Client: This is my target, the membrane-bound lysozyme inhibitor of c-type lysozyme from Pseudomonadota: MRQMRQSRARSEGGAALLWALTLVTAGPSVAAAPWPFEGVWDCEVGTFTFTGSDYDSGEAPMPIVDIAPEGDTFTLTFEDDYQLSLAMNPDGTMTWFSPVSGDSFLCRRTP

And this is my starting minibinder, 70 residues long: ELIVNGIRLKNFEVPKGYRVIEARHIKPLKFLIAAENKDGNILYFLIDLDKGFRFIIPKEEFEERLEKAQ

Here is the predicted structure of the unmutated complex.
Amino acid sequence: MRQMRQSRARSEGGAALLWALTLVTAGPSVAAAPWPFEGVWDCEVGTFTFTGSDYDSGEAPMPIVDIAPEGDTFTLTFEDDYQLSLAMNPDGTMTWFSPVSGDSFLCRRTP
Amino acid sequence: ELIVNGIRLKNFEVPKGYRVIEARHIKPLKFLIAAENKDGNILYFLIDLDKGFRFIIPKEEFEERLEKAQ
Repeated sequence: MRQMRQSRARSEGGAALLWALTLVTAGPSVAAAPWPFEGVWDCEVGTFTFTGSDYDSGEAPMPIVDIAPEGDTFTLTFEDDYQLSLAMNPDGTMTWFSPVSGDSFLCRRTP
Repeated sequence: ELIVNGIRLKNFEVPKGYRVIEARHIKPLKFLIAAENKDGNILYFLIDLDKGFRFIIPKEEFEERLEKAQ
């Protein structure tokens, strides 16, 4: 009890401040890096374009209102609550999957 | 199962008693399907692989979408 308080006060105080400052700077670096799914992709049925804010399957841009990462898989939510699953594959391809339609396509990044 | 432009429409089944008489790949994720029964009645479908819906649409809308895809 007493040793735990003293040990936390000395090391946790200093470490917490340093980590807090580091996390603030790390936050901007995450915001500066594009999502792994960003780019122009040939997805068998056509060309799909993803940015940090929009998905365009060749008809019109659909705003992305949420991005939920889980490992190398990203669930995108759109304004009408439609959800899309993007899985980054080890070979640099991406699996596009609609949980609503049950369809999937293999996407290859275009140059 | 229906294949249009080399693309498998695995979640679309032609209604019983109907045969596909027209099928078009109009946008990367959109398809138009027309199916006719023995009595000459026609159903018109818009297939959306993104949002996963099979919409029965009016003939006028089917024709308009088909024309715009030309």

Where do they meet?

Consultant: At a hydrophobic patch formed by target V45, F48, W96 and F105, with Y55 and Y82 alongside and acidic E59, D80 and D103 nearby. Binder L29 sits on the patch, K30 pairs with target E59, and binder loop 49–51 makes hydrogen bonds and a salt bridge. All structures and outcomes here are computed, not measured, so real binding may differ.

Client: Assess whether R8→K/L29→E/K30→Y/K51→L in the binder damages binding.

Consultant: Strand residue R8 grazes target D103, L29 covers the patch, and K30 and K51 form salt bridges with target E59 and D80. Predicted binding suffers badly, and no reliable pose emerges. Burying a charge at 29 or losing the salt bridges could explain it. The start remains the running best.

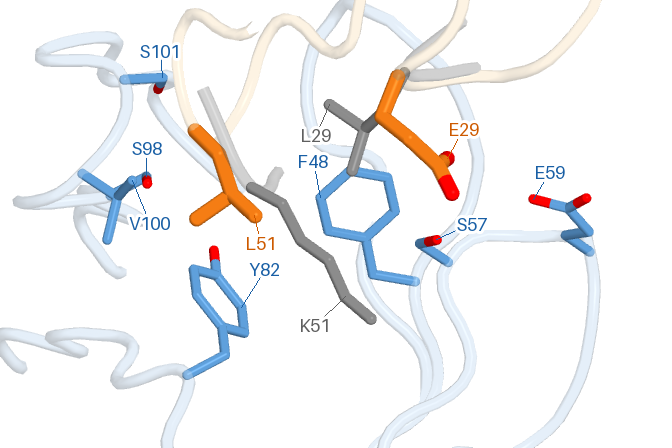
K51→L and L29→E near target F48, E59 and Y82, with old side chains gray, new ones orange and target residues blue. Each close-up shows one of several predicted models, with close polar atoms joined by dashes; the discussion ignores those that don't recur across predictions.

Client: Up, down, or flat: how does K27→R/D50→Q affect binding?

Consultant: Strand residue K27 brushes target G58, while D50 hydrogen-bonds to target Y55, Y82 and S98. The prediction is sharply up, and both substitutions carry forward. Q50 gives up the side-chain bond to Y82, keeps the others and reaches target W96; R27 grazes target E59. A longer, neutral side chain probably suits this aromatic spot, though neither substitution is isolated.

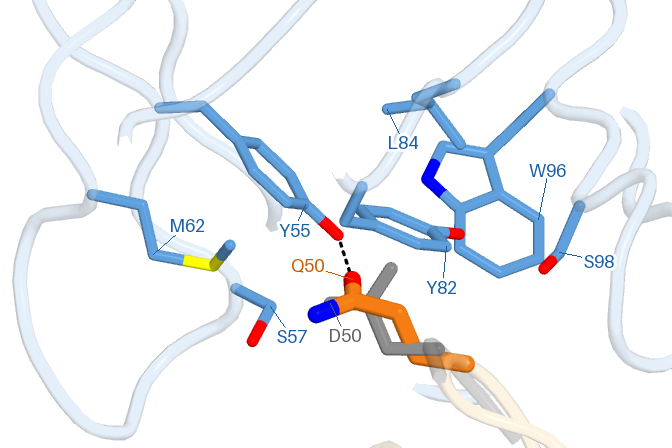
D50→Q among target Y55, Y82, W96 and S98.

Client: Judge P28→Y/Q50→R/R65→Y/E67→L: does binding drop?

Consultant: Loop residue P28 rests on target V45 and G46, and Q50 on the aromatics; helix residues R65 and E67 make no lasting contact. Yes, predicted binding drops. The pose shifts: Y28 meets target G58 and E59, and R50 pairs with E59. Binder K10 and N11 gain polar contacts, but positions 29 and 50 both lose target W96, which may outweigh those gains.

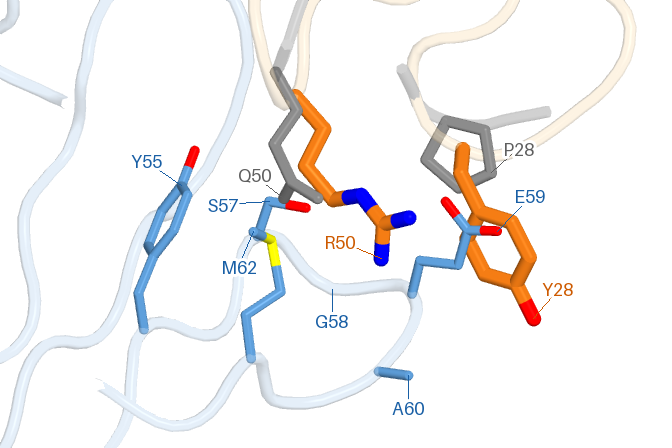
Q50→R and P28→Y near target Y55, G58 and E59.

Client: Is L49→P/K51→R worth pursuing?

Consultant: L49 touches target D103 and bonds through its backbone to target S101; K51 pairs with target D80. Not in this design, which is predicted to bind far worse and has no dependable pose. Arginine keeps the charge and proline restricts the loop, but the contacts don't establish a cause.

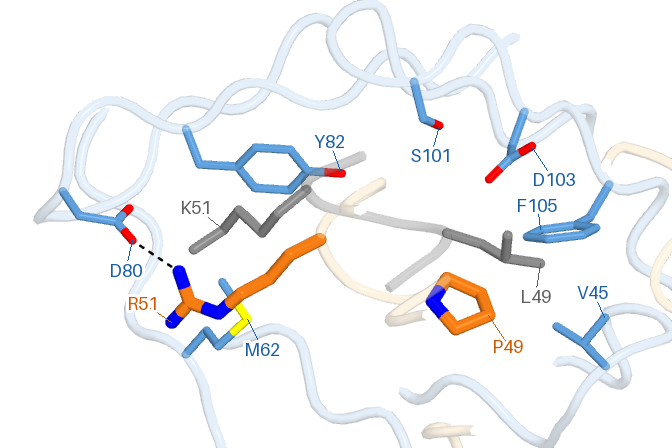
K51→R and L49→P near target D80, Y82, S101 and D103.

Client: Estimate whether H25→Q improves, impairs, or maintains binding.

Consultant: H25, on a strand, lies against target V45. The substitution is expected to improve binding, and it joins the running best. Q25 hydrogen-bonds to the backbone of V45. As the only change, it earns the credit, probably because its flexible amide can reach that backbone.

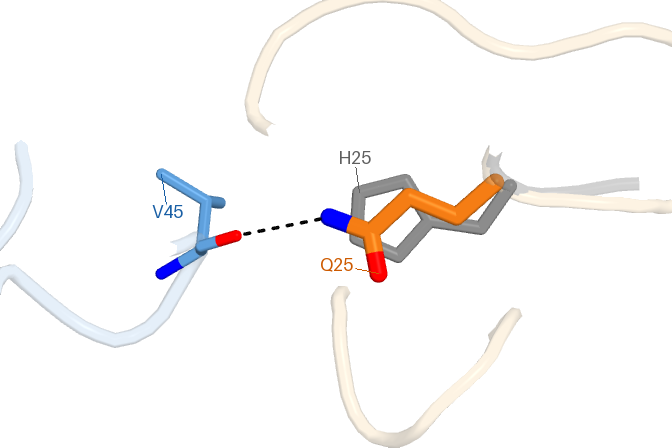
H25→Q beside target V45.

Client: Does Q25→E/K30→E damage binding?

Consultant: Q25 holds that new bond, and strand residue K30 pairs with target E59. It does; modelled binding suffers greatly, with no credible pose. Glutamate at 30 probably repels E59, and at 25 it cannot donate a hydrogen bond as glutamine can.

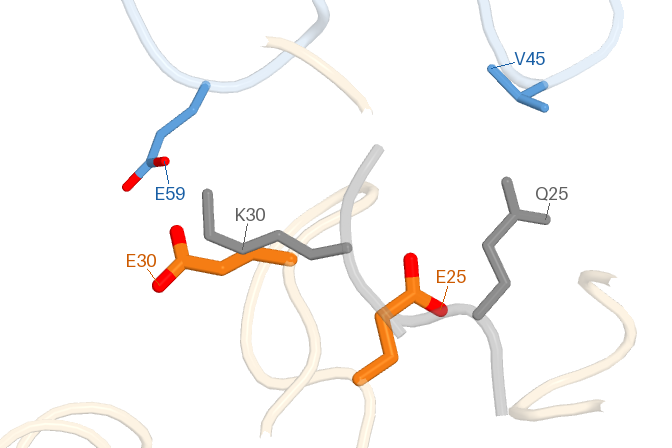
K30→E and Q25→E near target V45 and E59.

Client: Up, down, or flat for K10→E/L29→E?

Consultant: Loop residue K10 leans on target D103, and L29 on target V45, F48 and W96. Far down in the prediction, with placement uncertain. One new acid would face an aspartate and the other a hydrophobic surface, so either could be responsible.

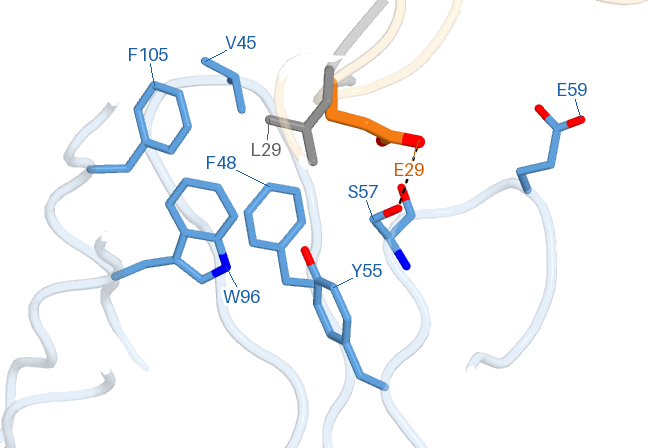
L29→E with target V45, F48, W96 and F105.

Client: Judge N11→A/Q25→F/L29→R/Q50→N: does binding drop?

Consultant: Loop residue N11 bonds to the target backbone at S101, and Q25 at V45; L29 and Q50 both touch target W96. Yes, predicted binding drops steeply, leaving no trustworthy pose. Alanine and phenylalanine cannot make those side-chain bonds, arginine brings charge to the patch, and asparagine shortens the reach. Any of these might contribute.

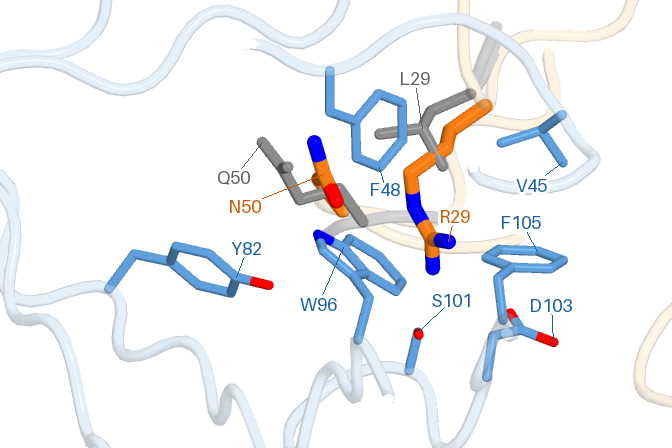
Q50→N and L29→R near target F48, Y82 and W96.

Client: Is K10→P/K59→E worth pursuing?

Consultant: K10 touches target D103, while the binder's K59, on the helix, has no regular partner. No, it is predicted to bind worse. Neither new residue keeps contact with the target. Losing the D103 contact may matter, as may making the binder more negative against an acidic site.

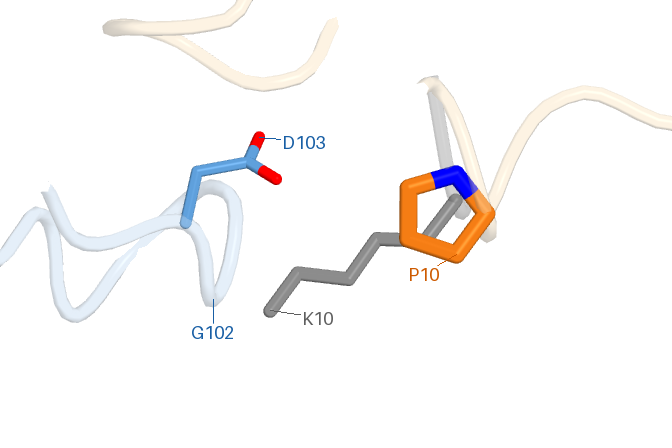
K10→P near target G102 and D103.

Client: Estimate the effect of I7→V/P28→Y/Q50→R/E63→M.

Consultant: Strand residue I7 and P28 both touch target V45, Q50 lies among the aromatics, and helix residue E63 has no stable contact. Binding is expected to be severely impaired, and the pose is unresolved. The substitutions at 28 and 50 recur from an earlier losing design, which makes them suspects.

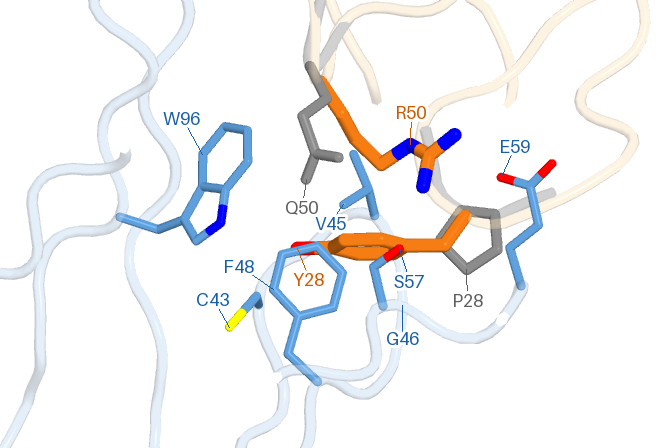
Q50→R and P28→Y near target V45, F48 and W96.

Client: Assess whether P28→N/Q50→R damages binding.

Consultant: P28 sits against target V45 and G46, and Q50 against target Y55, Y82 and W96. It does; predicted binding suffers heavily, without a reliable pose. Arginine may fit the aromatic spot poorly, but it has always come with the loss of P28, so the blame can't be divided.

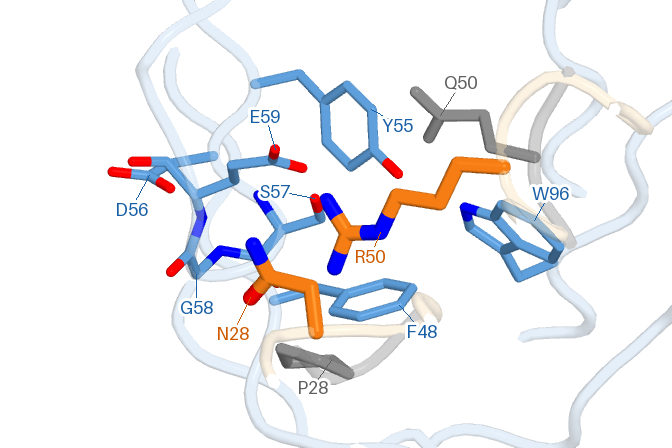
Q50→R and P28→N near target Y55, S57 and W96.

Client: Up, down, or flat for K10→N/R27→M/L29→M/L49→T?

Consultant: K10 and L49 touch target D103, L49 also meets target S101 and F105, R27 skims target G58, and L29 fills the patch. Down, by the prediction. M29 and T49 preserve the old contacts and both methionines reach target E59, but N10 only brushes D103. Despite gains at binder I7 and N11, P28 leaves target V45 and G46, and K30 loses its packing against E59, which may explain the decline.

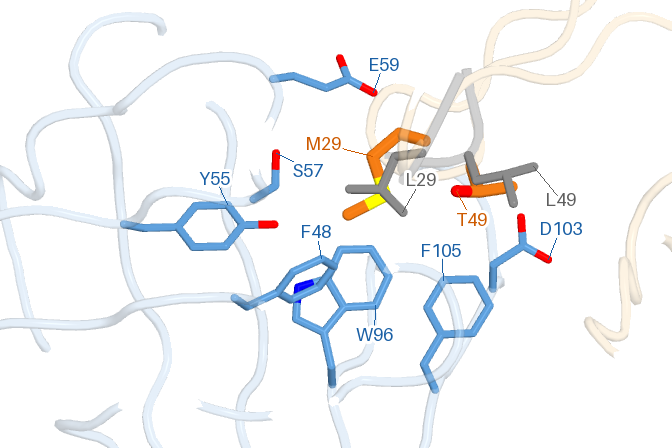
L29→M and L49→T with target F48, W96, D103 and F105.

Client: Judge K10→E/R27→V/P28→E/L49→Y: does binding drop?

Consultant: K10 and L49 contact target D103, R27 lies near target G58, and P28 covers target V45 and G46. Yes, computed binding falls a long way, with no convincing pose. Removing positive charges and adding acids probably suits this acidic site poorly, though the lost proline or bulky tyrosine could also matter.

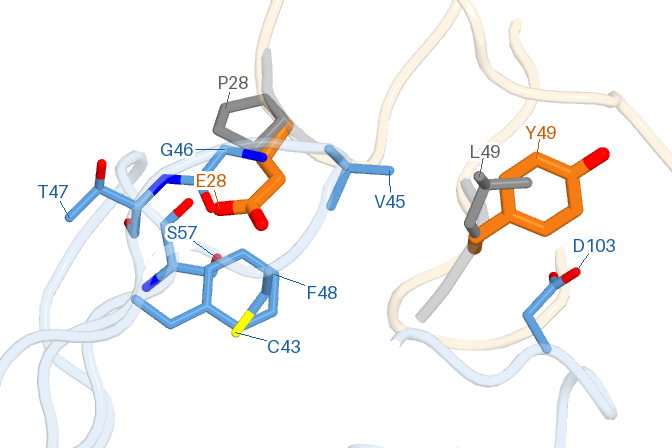
L49→Y and P28→E near target V45, G46 and D103.

Client: Is K16→P/P28→G worth pursuing?

Consultant: K16 is in a loop without lasting target contact; P28 lies on target V45 and G46. No, it is modelled as binding far worse, and its placement is unclear. Glycine may loosen the loop that presents L29, although a proline at 16 could disturb the fold.

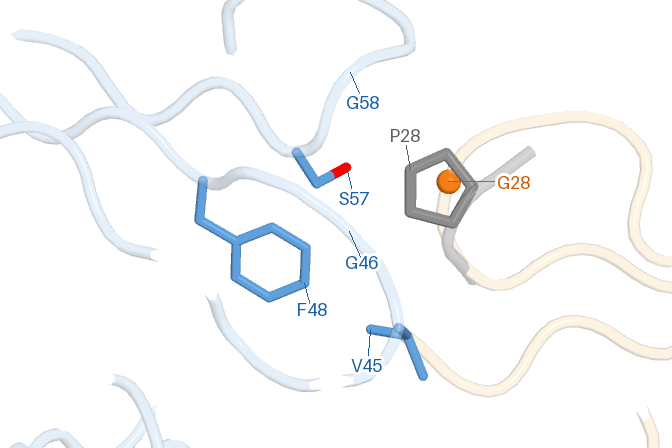
P28→G near target V45, G46 and F48.

Client: Estimate what L2→I/P28→N does.

Consultant: L2, on the first strand, has no steady partner, and P28 again rests on target V45 and G46. It is expected to impair binding greatly, with no dependable pose. Since the substitution at 2 is conservative, losing the rigid proline is the likelier cause.

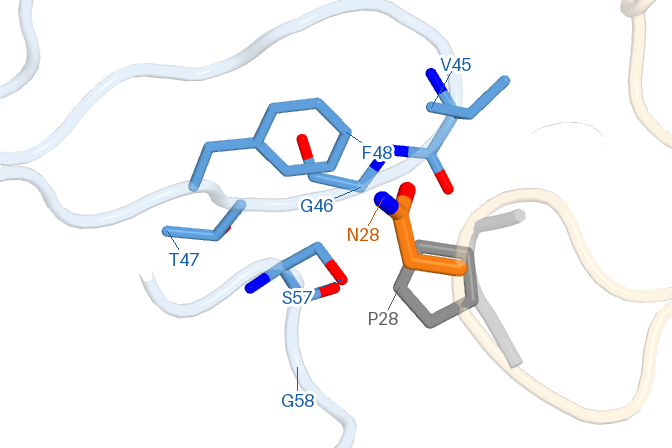
P28→N near target V45, G46 and S57.

Client: Assess whether I7→V/Q25→M/L29→Q/K30→I damages binding.

Consultant: I7, Q25 and L29 converge on target V45, and K30 pairs with target E59. It does; predicted binding suffers severely, and no pose is convincing. Even an uncharged polar residue may be unwelcome at 29, but this design also removes the groups behind a hydrogen bond and a salt bridge.

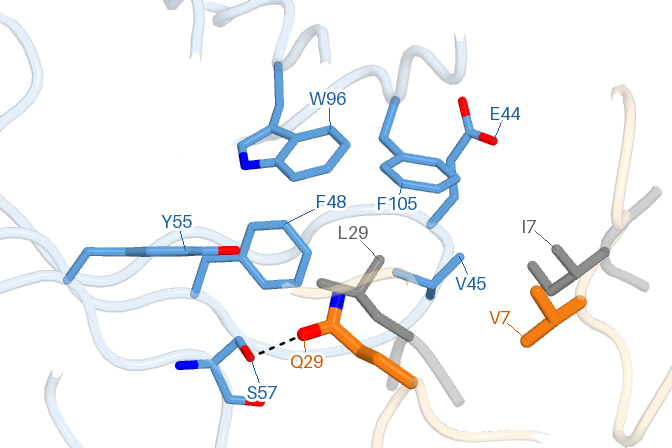
L29→Q and I7→V with target V45, F48, W96 and F105.

Client: Up, down, or flat for L32→A/L49→P/K51→R/F53→S?

Consultant: Strand residues L32 and F53 make no sustained target contact. L49 meets target S101, D103 and F105, and K51 meets target D80 and Y82. Predicted binding goes up, and all four substitutions enter the running best. P49 and R51 keep those partners, K10 gains a backbone bond to D103, and N11 settles against target S101 and G102. Meanwhile P28 and L29 ease off target V45, and K30 off target E59.

L49→P/K51→R fared far worse earlier, so context matters. Smaller side chains at 32 and 53 may let the loop settle differently, but Q25 is also new since then.

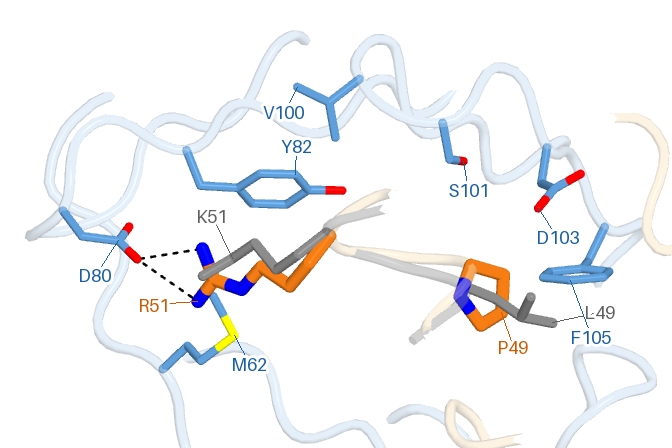
L49→P and K51→R with target D80, Y82, S101 and F105.

Client: Judge Q25→L/P28→L/L29→S/F31→M: does binding drop?

Consultant: Q25 and strand residue F31 engage target V45, P28 now only grazes that area, and L29 presses on target F48 and W96. Yes, it drops sharply in the prediction, with no reliable pose. Serine is probably too small and polar for the patch, and the Q25 bond and rigid proline go as well.

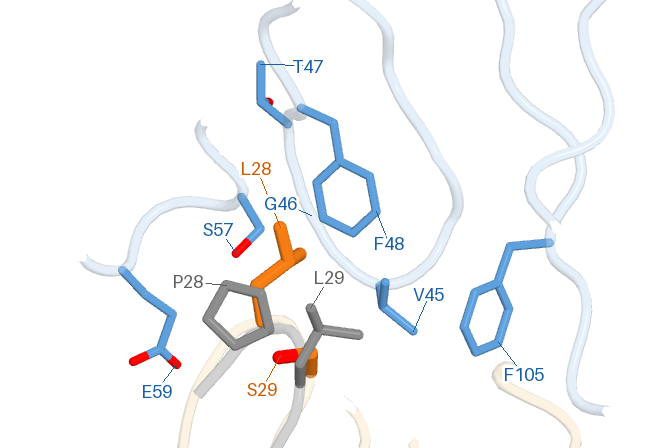
L29→S and P28→L near target V45, F48 and F105.

Client: Is P49→K worth pursuing?

Consultant: P49 lies against target D103 and F105, its backbone bonded to target S101. No, it is predicted to bind far worse, with no trustworthy pose. Lysine might seem a natural partner for D103, but a long, charged chain probably sits badly against F105, and the loop may need proline's shape in this design.

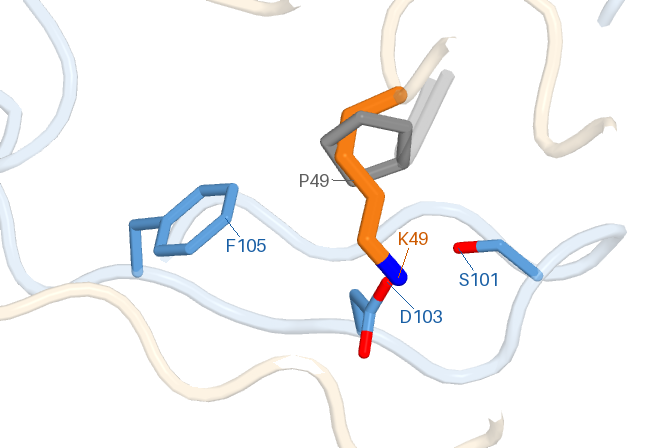
P49→K near target S101, D103 and F105.

Client: Which design is best overall?

Consultant: The one carrying H25→Q/K27→R/L32→A/L49→P/D50→Q/K51→R/F53→S. It is predicted to bind far better than the start, with a confidently modelled interface: ELIVNGIRLKNFEVPKGYRVIEARQIRPLKFAIAAENKDGNILYFLIDPQRGSRFIIPKEEFEERLEKAQ

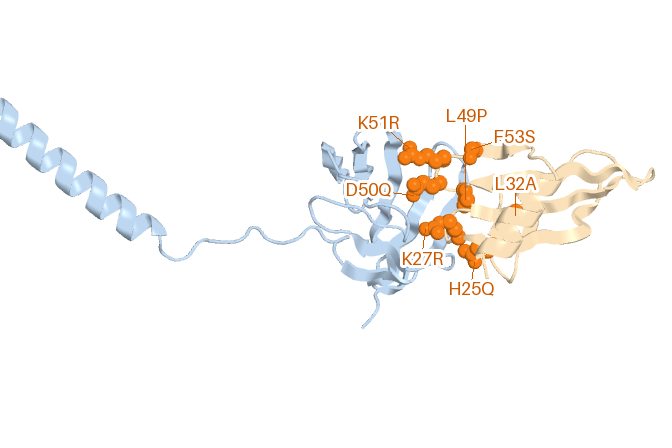
The whole final complex, with the target pale blue, the binder pale orange and side chains that differ from the start as orange spheres.

Client: So what does this target want from a binder?

Consultant: The predictions favor a hydrophobic center with polar contacts around it. Binder L29 covers target F48 and W96, while I7 and F31 cover target V45. Neutral glutamine suits position 50, among target Y55, Y82 and W96, and position 25, where it bonds to the backbone of V45. Binder K10, N11 and P49 hold the target's 101–103 stretch through hydrogen bonds involving backbone atoms. At the edges, positive R27 and R51 pair with target E59 and D80.

They also favor keeping P28, perhaps for loop shape, while P49 with R51 succeeds only alongside other substitutions. Avoid lysine at 49. Charged or polar residues at 29, arginine at 50 and acids facing the target's acids also look unfavorable, though that evidence comes from designs with several substitutions at once.